The target, a cupin type-2 domain-containing protein from a Rhodospirillaceae bacterium: MTHALAHTYDVSEREMIVETRDVRVHTLLLTAGQTIPWHKHSNVDDTFLCMTGKMTIRTDSEDAEISLKPGERYTAPAGVGHFVEPATDEGTKFLLIQAVGQHDYIPLDDPA

The starting binder, an antibody Fv: VH: QVQLVQSGAEVKKPGSSVKVSCKASGYNFTRHRIHWVRQAPGQGLEWMGWIYPSSGTTQYNEKFKGRVTITADKSTSTAYMELSSLRSEDTAVYYCARGYNSLRYWGQGTTVTVSS VL: DIQMTQSPSSLSASVGDRVTITCKASQNIYLFFAWYQQKPGKAPKSLISSATSLQSGVPSRFSGSGSGTDFTLTISSLQPEDFATYFCQQFFGRVFTFGQGTKVEIK

A model of the two together, with the target as the first chain:
């Protein structure tokens, strides 16, 4: 079964490693042109660990832009809007930990 | 401030093509999708497609399959929509809009009239 | 494609009235939903994003509710500037679709 929101954005690969009521751990592969849309979560943090390539994470808190190389990580806290894309056209594979709490998905407009 | 300024009104004959421009300013053009939405006289809104200028990736409404092409010129911060094989039913106001989820910023609209 | 059905297609109301417009999606679209206001000769104006989030500068008499398939726009006390056409929109599917519109007219 594909992720419930899989058709709202394209990913080249997705593997769910752990899924409980409070915790989701999965890997995603984004290739050129693929993005994770602007969104936030009410209760969980999103922790990104870059595995391959380079990734860019933009947030609506303090207008930050974060670049991750393999082995580097970043946590977007609950309530903070964020957007993810590959930093280069080679793409990026990363681990995503969504924890701890009840998961939701709140789509956001682009920041100004 | 975010601004989208579109090219002027066009009068076209059936069978021809139209290319409408949308000049963006006040933000990083490559980091945000541009959508095209049209509205025939007295009718509702109809989504045509979007482009993500960073990658050139597009998504189209299949209703316009093969007739619509959306492009972006990063050097001029301008998006374009070209509609070919025009019919009288294509008479409408054409809007560009910036948005990822909802469409927050809109151009002023471009009236395209298709008549013999 | 996901169909968006608005009700009613038009309504007549007086200044001060509470106005409710509904929009039904043909499938679950979660919160991937927005409301727009359009006045004649103007581009649409975004009112509400993510079903319930009021856009900056929009008066607090406007509110949105709902999730999933059933969505509502409420104007708590209609003002003269609120006579317009209102559109709902989904952005869950790959093809974005709008409701057919609701024209709010002065009684």
């Amino acid at each position: 079964m594909t992720h419930a929101l899989a058709h709202t954005y394209d990913v080249s690969e997705r593997e769910m490693i752990v899924e409980t009521r409070d915790v989701r751990v999965h890997t995603l592969l984004l290739t050129a042109g693929q993005t994770i849309p602007w969104h936030k979560h009410s209760n969980v943090d999103d922790t990104f660990l870059c595995m391959t390539g380079k990734m860019t994470i933009r947030t609506d808190s303090e207008d930050a832009e974060i670049s991750l190389k393999p082995g580097e990580r970043y946590t977007a806290p609950a309530g903070v809007g964020h957007f993810v894309e590959p930093a280069t056209d080679e793409g990026t594979k990363f681990l995503l930990i969504q924890a701890v709490g009840q998961h939701d998905y709140i789509p956001l407009d682009d920041p100004a | 401030q975010v601004q989208l300024v579109q090219s002027g009104a066009e009068v076209k004959k059936p069978g021809s093509s139209v290319k409408v421009s949308c000049k963006a300013s006040g933000y990083n053009f490559t980091r945000h999708r541009i959508h095209w939405v049209r509205q025939a006289p007295g009718q509702g809104l109809e989504w045509m497609g979007w482009i993500y200028p960073s990658s050139g990736t597009t998504q189209y409404n299949e209703k316009f399959k093969g007739r619509v092409t959306i492009t972006a010129d990063k050097s001029t911060s301008t998006a374009y929509m070209e509609l070919s094989s025009l019919r009288s039913e294509d008479t409408a106001v054409y809007y560009c809009a910036r948005g990822y989820n909802s469409l927050r910023y809109w151009g002023q609209g471009t009236t395209v009239t298709v008549s013999s | 494609d996901i169909q968006m059905t608005q009700s009613p297609s038009s309504l007549s109301a007086s200044v001060g009235d509470r106005v409710t417009i509904t929009c039904k999606a043909s499938q679950n679209i979660y919160l991937f939903f927005a409301w727009y206001q359009q006045k004649p000769g103007k581009a649409p104006k975004s009112l509400i994003s993510s079903a319930t989030s009021l856009q900056s500068g929009v008066p607090s008499r406007f509110s949105g509710s709902g999730s999933g398939t059933d969505f509502t726009l409420t104007i708590s006390s209609l003002q003269p500037e609120d006579f317009a056409t209102y559109f709902c929109q989904q952005f869950f599917g790959r093809v974005f679709t709008f409701g057919q519109g609701t024209k709010v007219e002065i009684k």

The site on the target included helical H7 and T8, strand residues R58, E65, F83 and E85, a loop stretch around T35, and a tail running from Y105 to A112 that carried the acidic pair D109 and D110. Residues are numbered sequentially along each chain, not by an antibody convention. All structures and changes in binding came from a computational model, and none was measured.

## Trial 1: heavy-chain H32L

Heavy-chain H32, in CDR-H1, hydrogen-bonded to target D110 and lay against it. With H32L applied, predicted binding fell sharply. The variant could not be placed reliably on the target. Leucine cannot hydrogen-bond through its side chain, so it probably made a poor neighbor for the carboxylate.

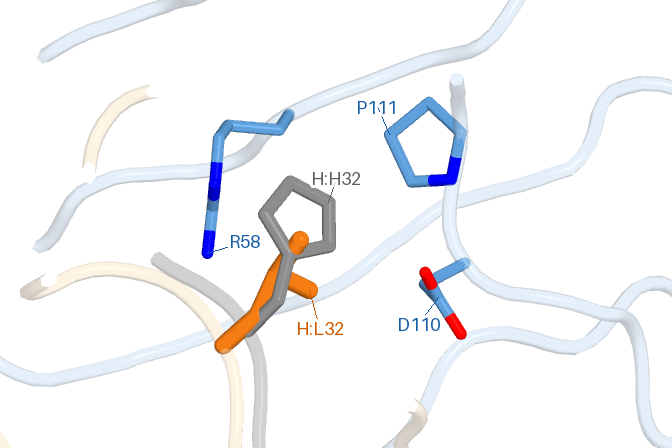
Heavy-chain H32L near target R58, D110 and P111, with the old side chain gray, the new one orange and target residues blue. Only one of the repeated predictions is pictured each time, with dashes for its possible hydrogen bonds; the description keeps to bonds found in a majority of the models.

## Trial 2: heavy-chain S54K

Heavy-chain S54, in CDR-H2, had no lasting contact with the target. Under S54K, predicted binding was better, and the variant became the parent sequence. The lysine lay along target E85 and formed a salt bridge with it, apparently reaching a charge too distant for serine.

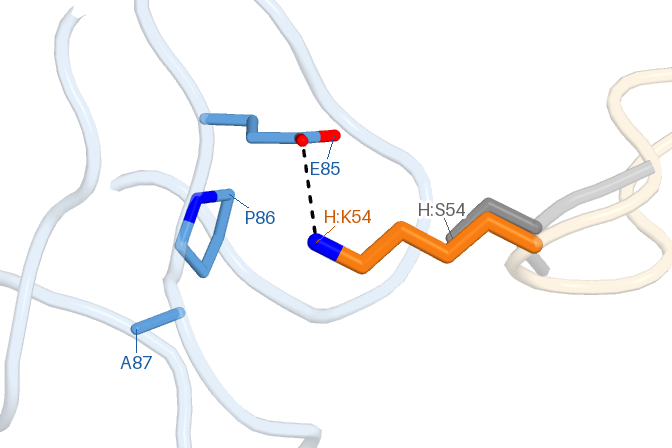
Heavy-chain S54K with target E85, P86 and A87.

## Trial 3: heavy-chain Y52R/S102K

Heavy-chain Y52, in CDR-H2, hydrogen-bonded to target E85, and S102, in CDR-H3, to target D109. The Y52R/S102K variant's predicted affinity was far below that of the parent sequence. No dependable complex emerged. Both new charges suited their acidic neighbors in principle, but either long side chain may have fitted badly.

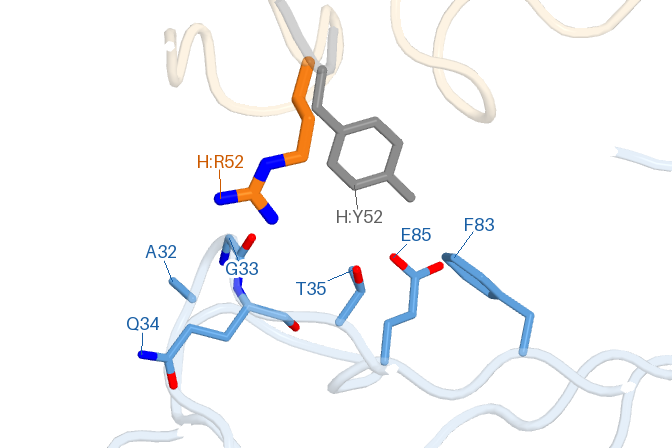
Heavy-chain Y52R, overlaid on the earlier design's pose, near target T35, F83 and E85.

## Trial 4: light-chain F91Y

Light-chain F91, in CDR-L3, only grazed target P107. F91Y greatly loosened the binder's modelled grip, leaving its position uncertain. So light a contact does not explain the loss, although there may have been no room for the added hydroxyl.

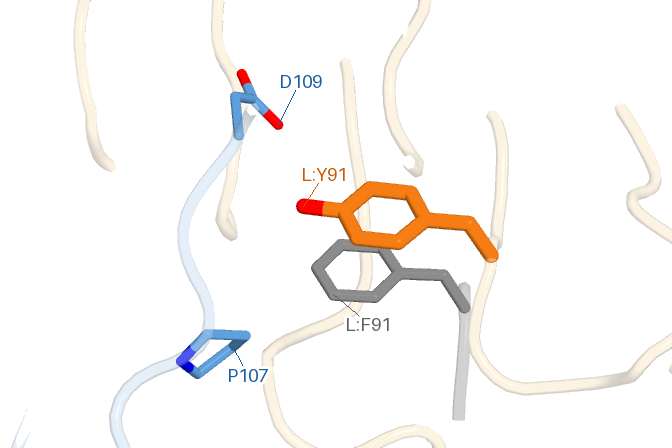
Light-chain F91Y with target P107 and D109.

## Trial 5: heavy-chain Y100I

Heavy-chain Y100, in CDR-H3, hydrogen-bonded to target T35 and rested against P37, F83 and D110. The prediction placed Y100I about level with the parent sequence, which was retained. Isoleucine kept the packing and added target W38, while heavy-chain R33 and Y52 picked up contacts with T35. These may have offset the loss of the ring and its hydroxyl.

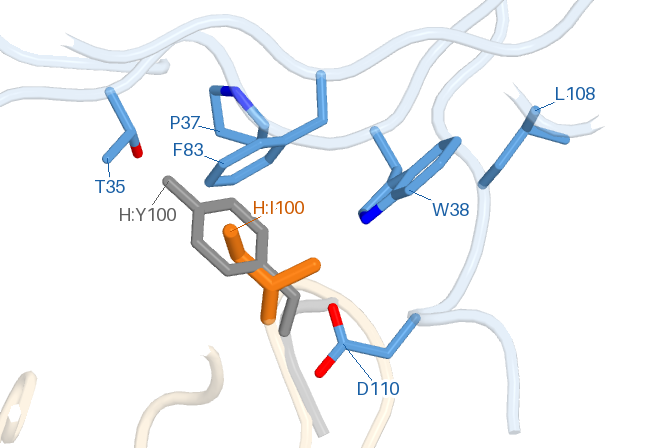
Heavy-chain Y100I with target T35, P37, W38, F83 and D110.

## Trial 6: heavy-chain N101T/light-chain R94Y

Heavy-chain N101, in CDR-H3, touched target L108 and hydrogen-bonded to its backbone. Light-chain R94, in CDR-L3, formed a salt bridge with target D10. The pair was predicted to leave affinity about unchanged and was not kept. Threonine lay along target P107 to D109 and hydrogen-bonded to D109, while tyrosine rested on D10. Heavy-chain R98 lost its salt bridge to target D110, and heavy-chain Y100 lost its contacts with T35 and F83. Gains and losses may have cancelled.

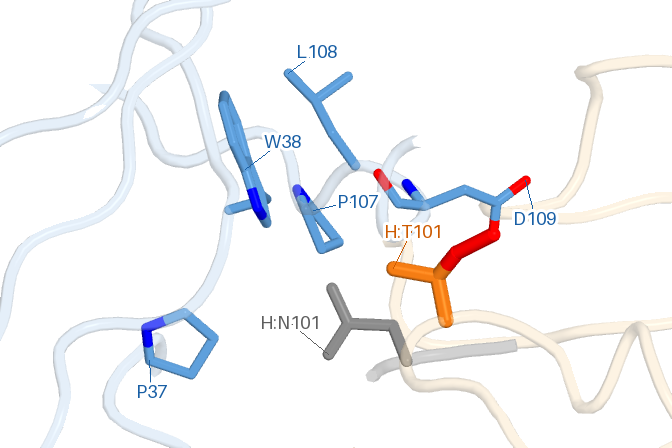
Heavy-chain N101T with target W38, P107, L108 and D109.

## Trial 7: heavy-chain R31Y/Y52I

Heavy-chain R31, in CDR-H1, formed a salt bridge with target E65 while lying against the like-charged R58. Heavy-chain Y52 hydrogen-bonded to target E85. With R31Y/Y52I applied, predicted binding dropped steeply, and no credible pose was found. Removing partners from two glutamates probably outweighed any relief of repulsion, though the changes could not be judged separately.

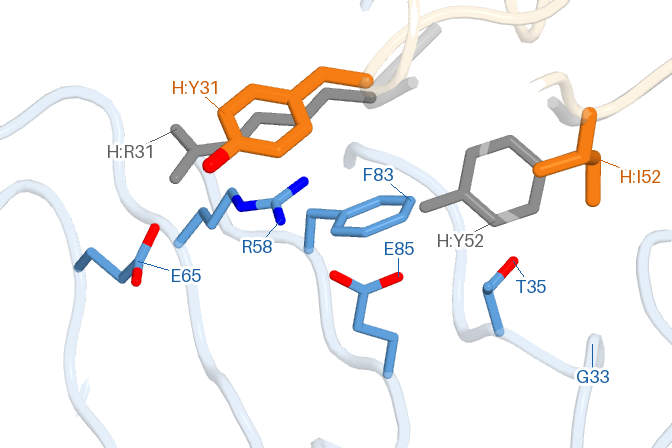
Heavy-chain R31Y/Y52I with target T35, R58, E65 and E85.

## Trial 8: heavy-chain H32L

H32L was tried again, now alongside heavy-chain K54, with the histidine still hydrogen-bonded to target D110. Under this change, predicted binding was worse. This time a complex was modelled: leucine touched D110 without the hydrogen bond, and light-chain L31 gained contact with target I106. Both attempts suggested that D110 needed a polar partner here.

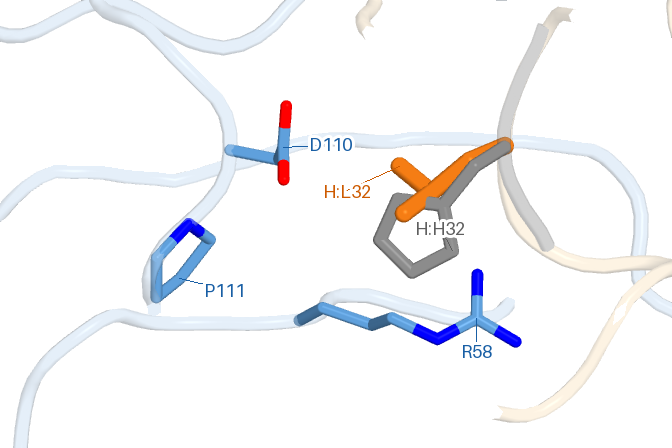
Heavy-chain H32L with target R58, D110 and P111.

## Trial 9: light-chain F32R

Light-chain F32, in CDR-L1, sat against target T8, Y105 and P107. The F32R variant's computed affinity was much lower than that of the parent sequence, and its placement was unresolved. A long, charged side chain probably could not replace a flat ring on this largely nonpolar patch.

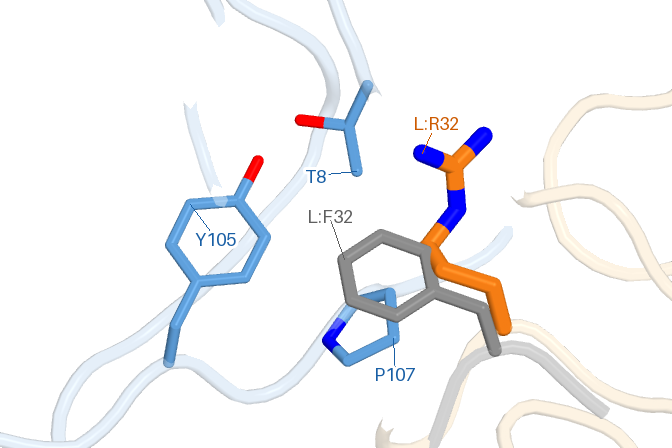
Light-chain F32R, overlaid on the earlier design's pose, with target T8, Y105 and P107.

## Trial 10: light-chain Y30E/F32H

In CDR-L1, light-chain Y30 touched target A4, and F32 touched target T8, Y105 and P107. Y30E/F32H tightened the predicted grip, and both changes entered the parent sequence. Glutamate lay against target H3, and histidine preserved the phenylalanine's contacts, probably because it too is a flat ring. Heavy-chain R98 lost its salt bridge to target D110. The contacts did not clearly explain the gain or assign it to either change.

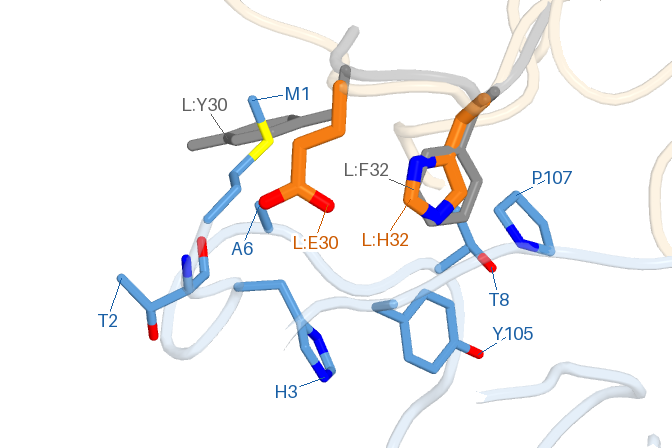
Light-chain Y30E/F32H with target H3, T8, Y105 and P107.

## Trial 11: light-chain E30G

Light-chain E30 rested against target H3. Modelled binding put E30G roughly level with the parent sequence, so glutamate stayed. Glycine made no persistent contact, which suggested that the glutamate's contact with H3 contributed little.

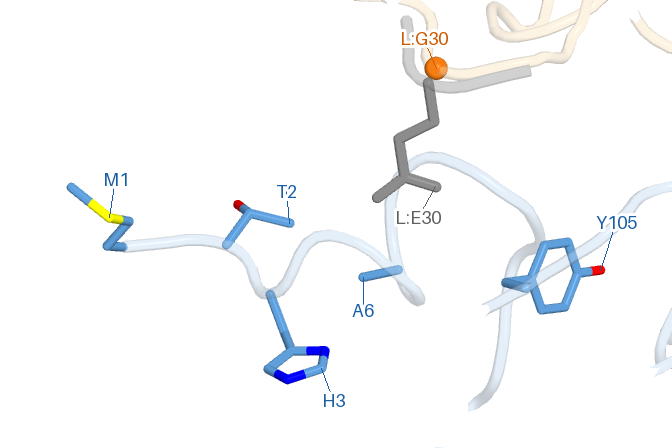
Light-chain E30G with target H3, A6 and Y105.

## Trial 12: light-chain Q55R/R94N

Light-chain Q55, in CDR-L2, hydrogen-bonded to target D109, and R94 paired with target D10. The forecast for Q55R/R94N was little change in affinity, and the parent sequence stood. The new arginine formed a salt bridge with D109, while asparagine had no regular partner. The two effects may have balanced, or both may have been small.

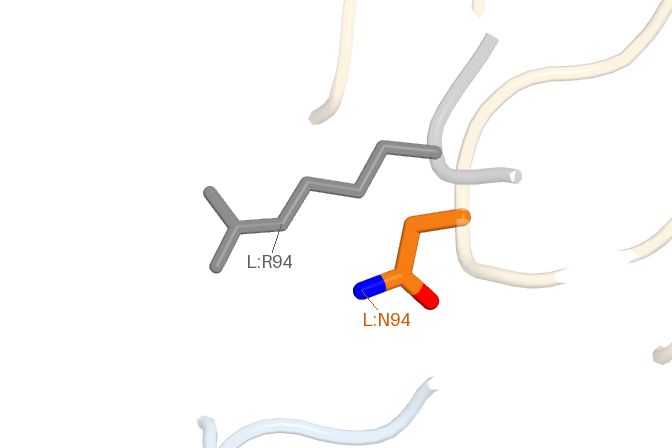
Light-chain R94N, with the old binder overlaid on the new pose and no target residue near enough to draw.

## Trial 13: heavy-chain Y100F

Heavy-chain Y100 hydrogen-bonded to target T35, touched P37, F83 and D110, and also bonded to D110 through its backbone. With Y100F applied, predicted binding rose, and the change was carried forward. Phenylalanine packed against T35, F83 and D110 and kept the backbone bond. Heavy-chain T57 gained contact with target G33, while light-chain L31 left target P107. Taken with Y100I, this suggested that nonpolar packing mattered more here than the hydroxyl.

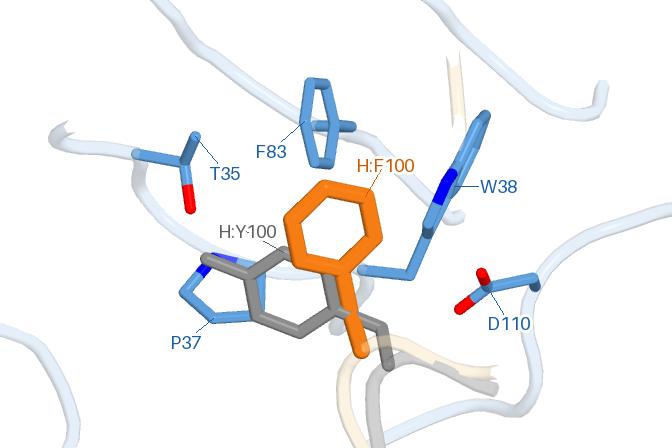
Heavy-chain Y100F with target T35, P37, W38, F83 and D110.

## Trial 14: light-chain Q55K

Light-chain Q55 still hydrogen-bonded to target D109. Under Q55K, predicted binding was essentially unaffected, and glutamine was kept. Lysine formed a salt bridge with D109, as arginine had. Since heavy-chain S102 also bonded to that aspartate, a charge may have offered little over neutral partners.

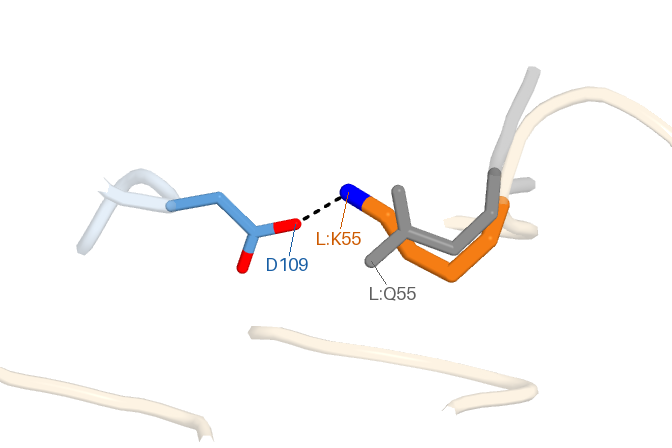
Light-chain Q55K with target D109.

## Trial 15: heavy-chain Y52N/light-chain F92S

Heavy-chain Y52 now lay against target G33 and T35 as well as hydrogen-bonding to E85. Light-chain F92, in CDR-L3, rested on target H7. The double variant's expected affinity was far lower than that of the parent sequence. Both smaller side chains barely reached the target, although light-chain L31 regained target P107. Lost aromatic packing at either position could have been responsible.

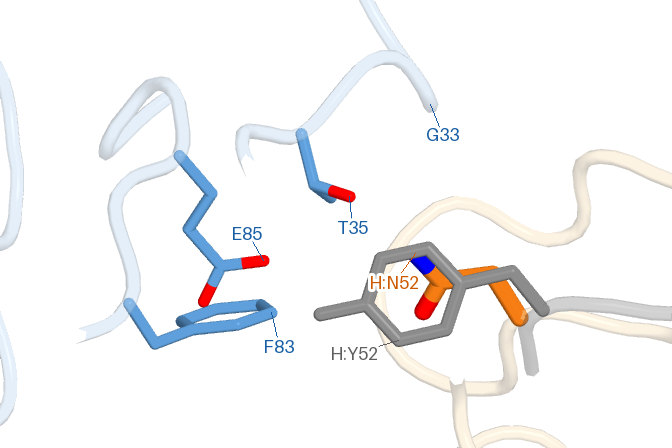
Heavy-chain Y52N with target G33, T35, F83 and E85.

## Trial 16: heavy-chain N101M

Heavy-chain N101 hydrogen-bonded to the backbone of target W38 and L108. N101M loosened the modelled grip severely and was discarded. Methionine lay along target P107 to D109 and bonded to D109 through its backbone, but both original bonds were gone. Heavy-chain F100 also traded target D110 for P37. Since threonine had been tolerated in a paired change, this position seemed to need a small, polar side chain.

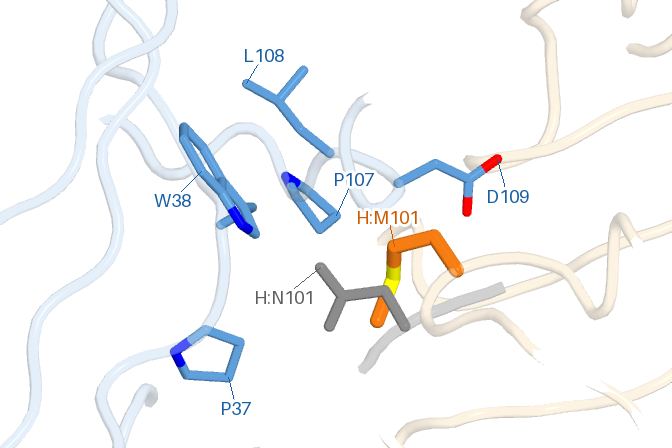
Heavy-chain N101M with target W38, P107, L108 and D109.

## Trial 17: heavy-chain Y52L

Heavy-chain Y52 spanned target G33 and T35 and hydrogen-bonded to E85. The prediction ranked Y52L far below the parent sequence. Leucine retained only G33, and a new backbone hydrogen bond between light-chain F92 and target T8 did not compensate. Every variant lacking Y52 had fared badly, and this single change suggested why: tyrosine supplied both a broad ring and a hydroxyl that reached E85.

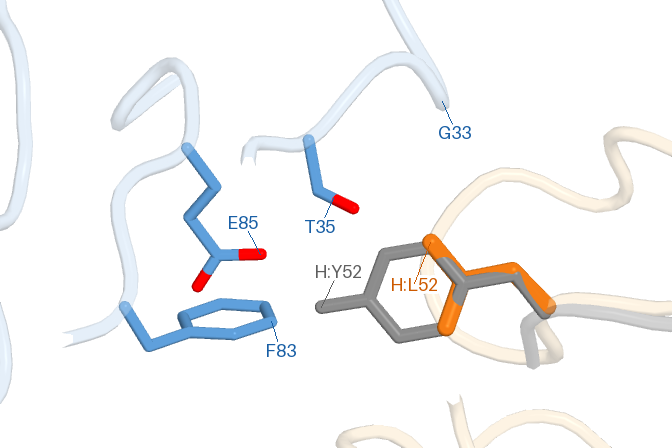
Heavy-chain Y52L with target G33, T35, F83 and E85.

## The final design

The best design came from trial 13 and combined heavy-chain S54K/Y100F with light-chain Y30E/F32H. It was predicted to bind far better than the starting antibody, with a confidently modelled interface.

Its sequence: VH: QVQLVQSGAEVKKPGSSVKVSCKASGYNFTRHRIHWVRQAPGQGLEWMGWIYPKSGTTQYNEKFKGRVTITADKSTSTAYMELSSLRSEDTAVYYCARGFNSLRYWGQGTTVTVSS VL: DIQMTQSPSSLSASVGDRVTITCKASQNIELHFAWYQQKPGKAPKSLISSATSLQSGVPSRFSGSGSGTDFTLTISSLQPEDFATYFCQQFFGRVFTFGQGTKVEIK

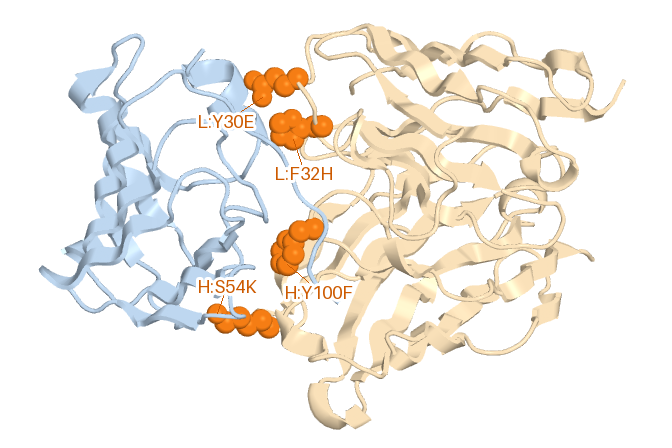
The whole final complex, with the target pale blue, the binder pale orange and side chains that differ from the start as orange spheres.

## What the target wants

The predictions favored two heavy-chain partners for target E85: tyrosine at 52, which also covered G33 and T35, and lysine at 54. They favored a nonpolar side chain at heavy-chain 100, phenylalanine most of all, against target T35 and F83. Polar side chains suited heavy-chain 32, where histidine bonded to target D110, and heavy-chain 101, where asparagine held the backbone of target W38 and L108.

On the light chain, the predictions favored a flat ring at 32 against target Y105 and P107, and phenylalanine over tyrosine at 91. Light-chain 30 and 55 were more tolerant, as was 94 in paired changes. Heavy-chain R31 and S102 and light-chain F92 were changed only in pairs that scored poorly, so keeping them was prudent, though their individual importance was untested.

The changes to avoid were replacing heavy-chain Y52, putting nonpolar side chains at heavy-chain 32 or 101, and putting arginine at light-chain 32. A new salt bridge was predicted to help at heavy-chain 54, which had made no lasting contact, but not at light-chain 55, where it merely replaced a hydrogen bond.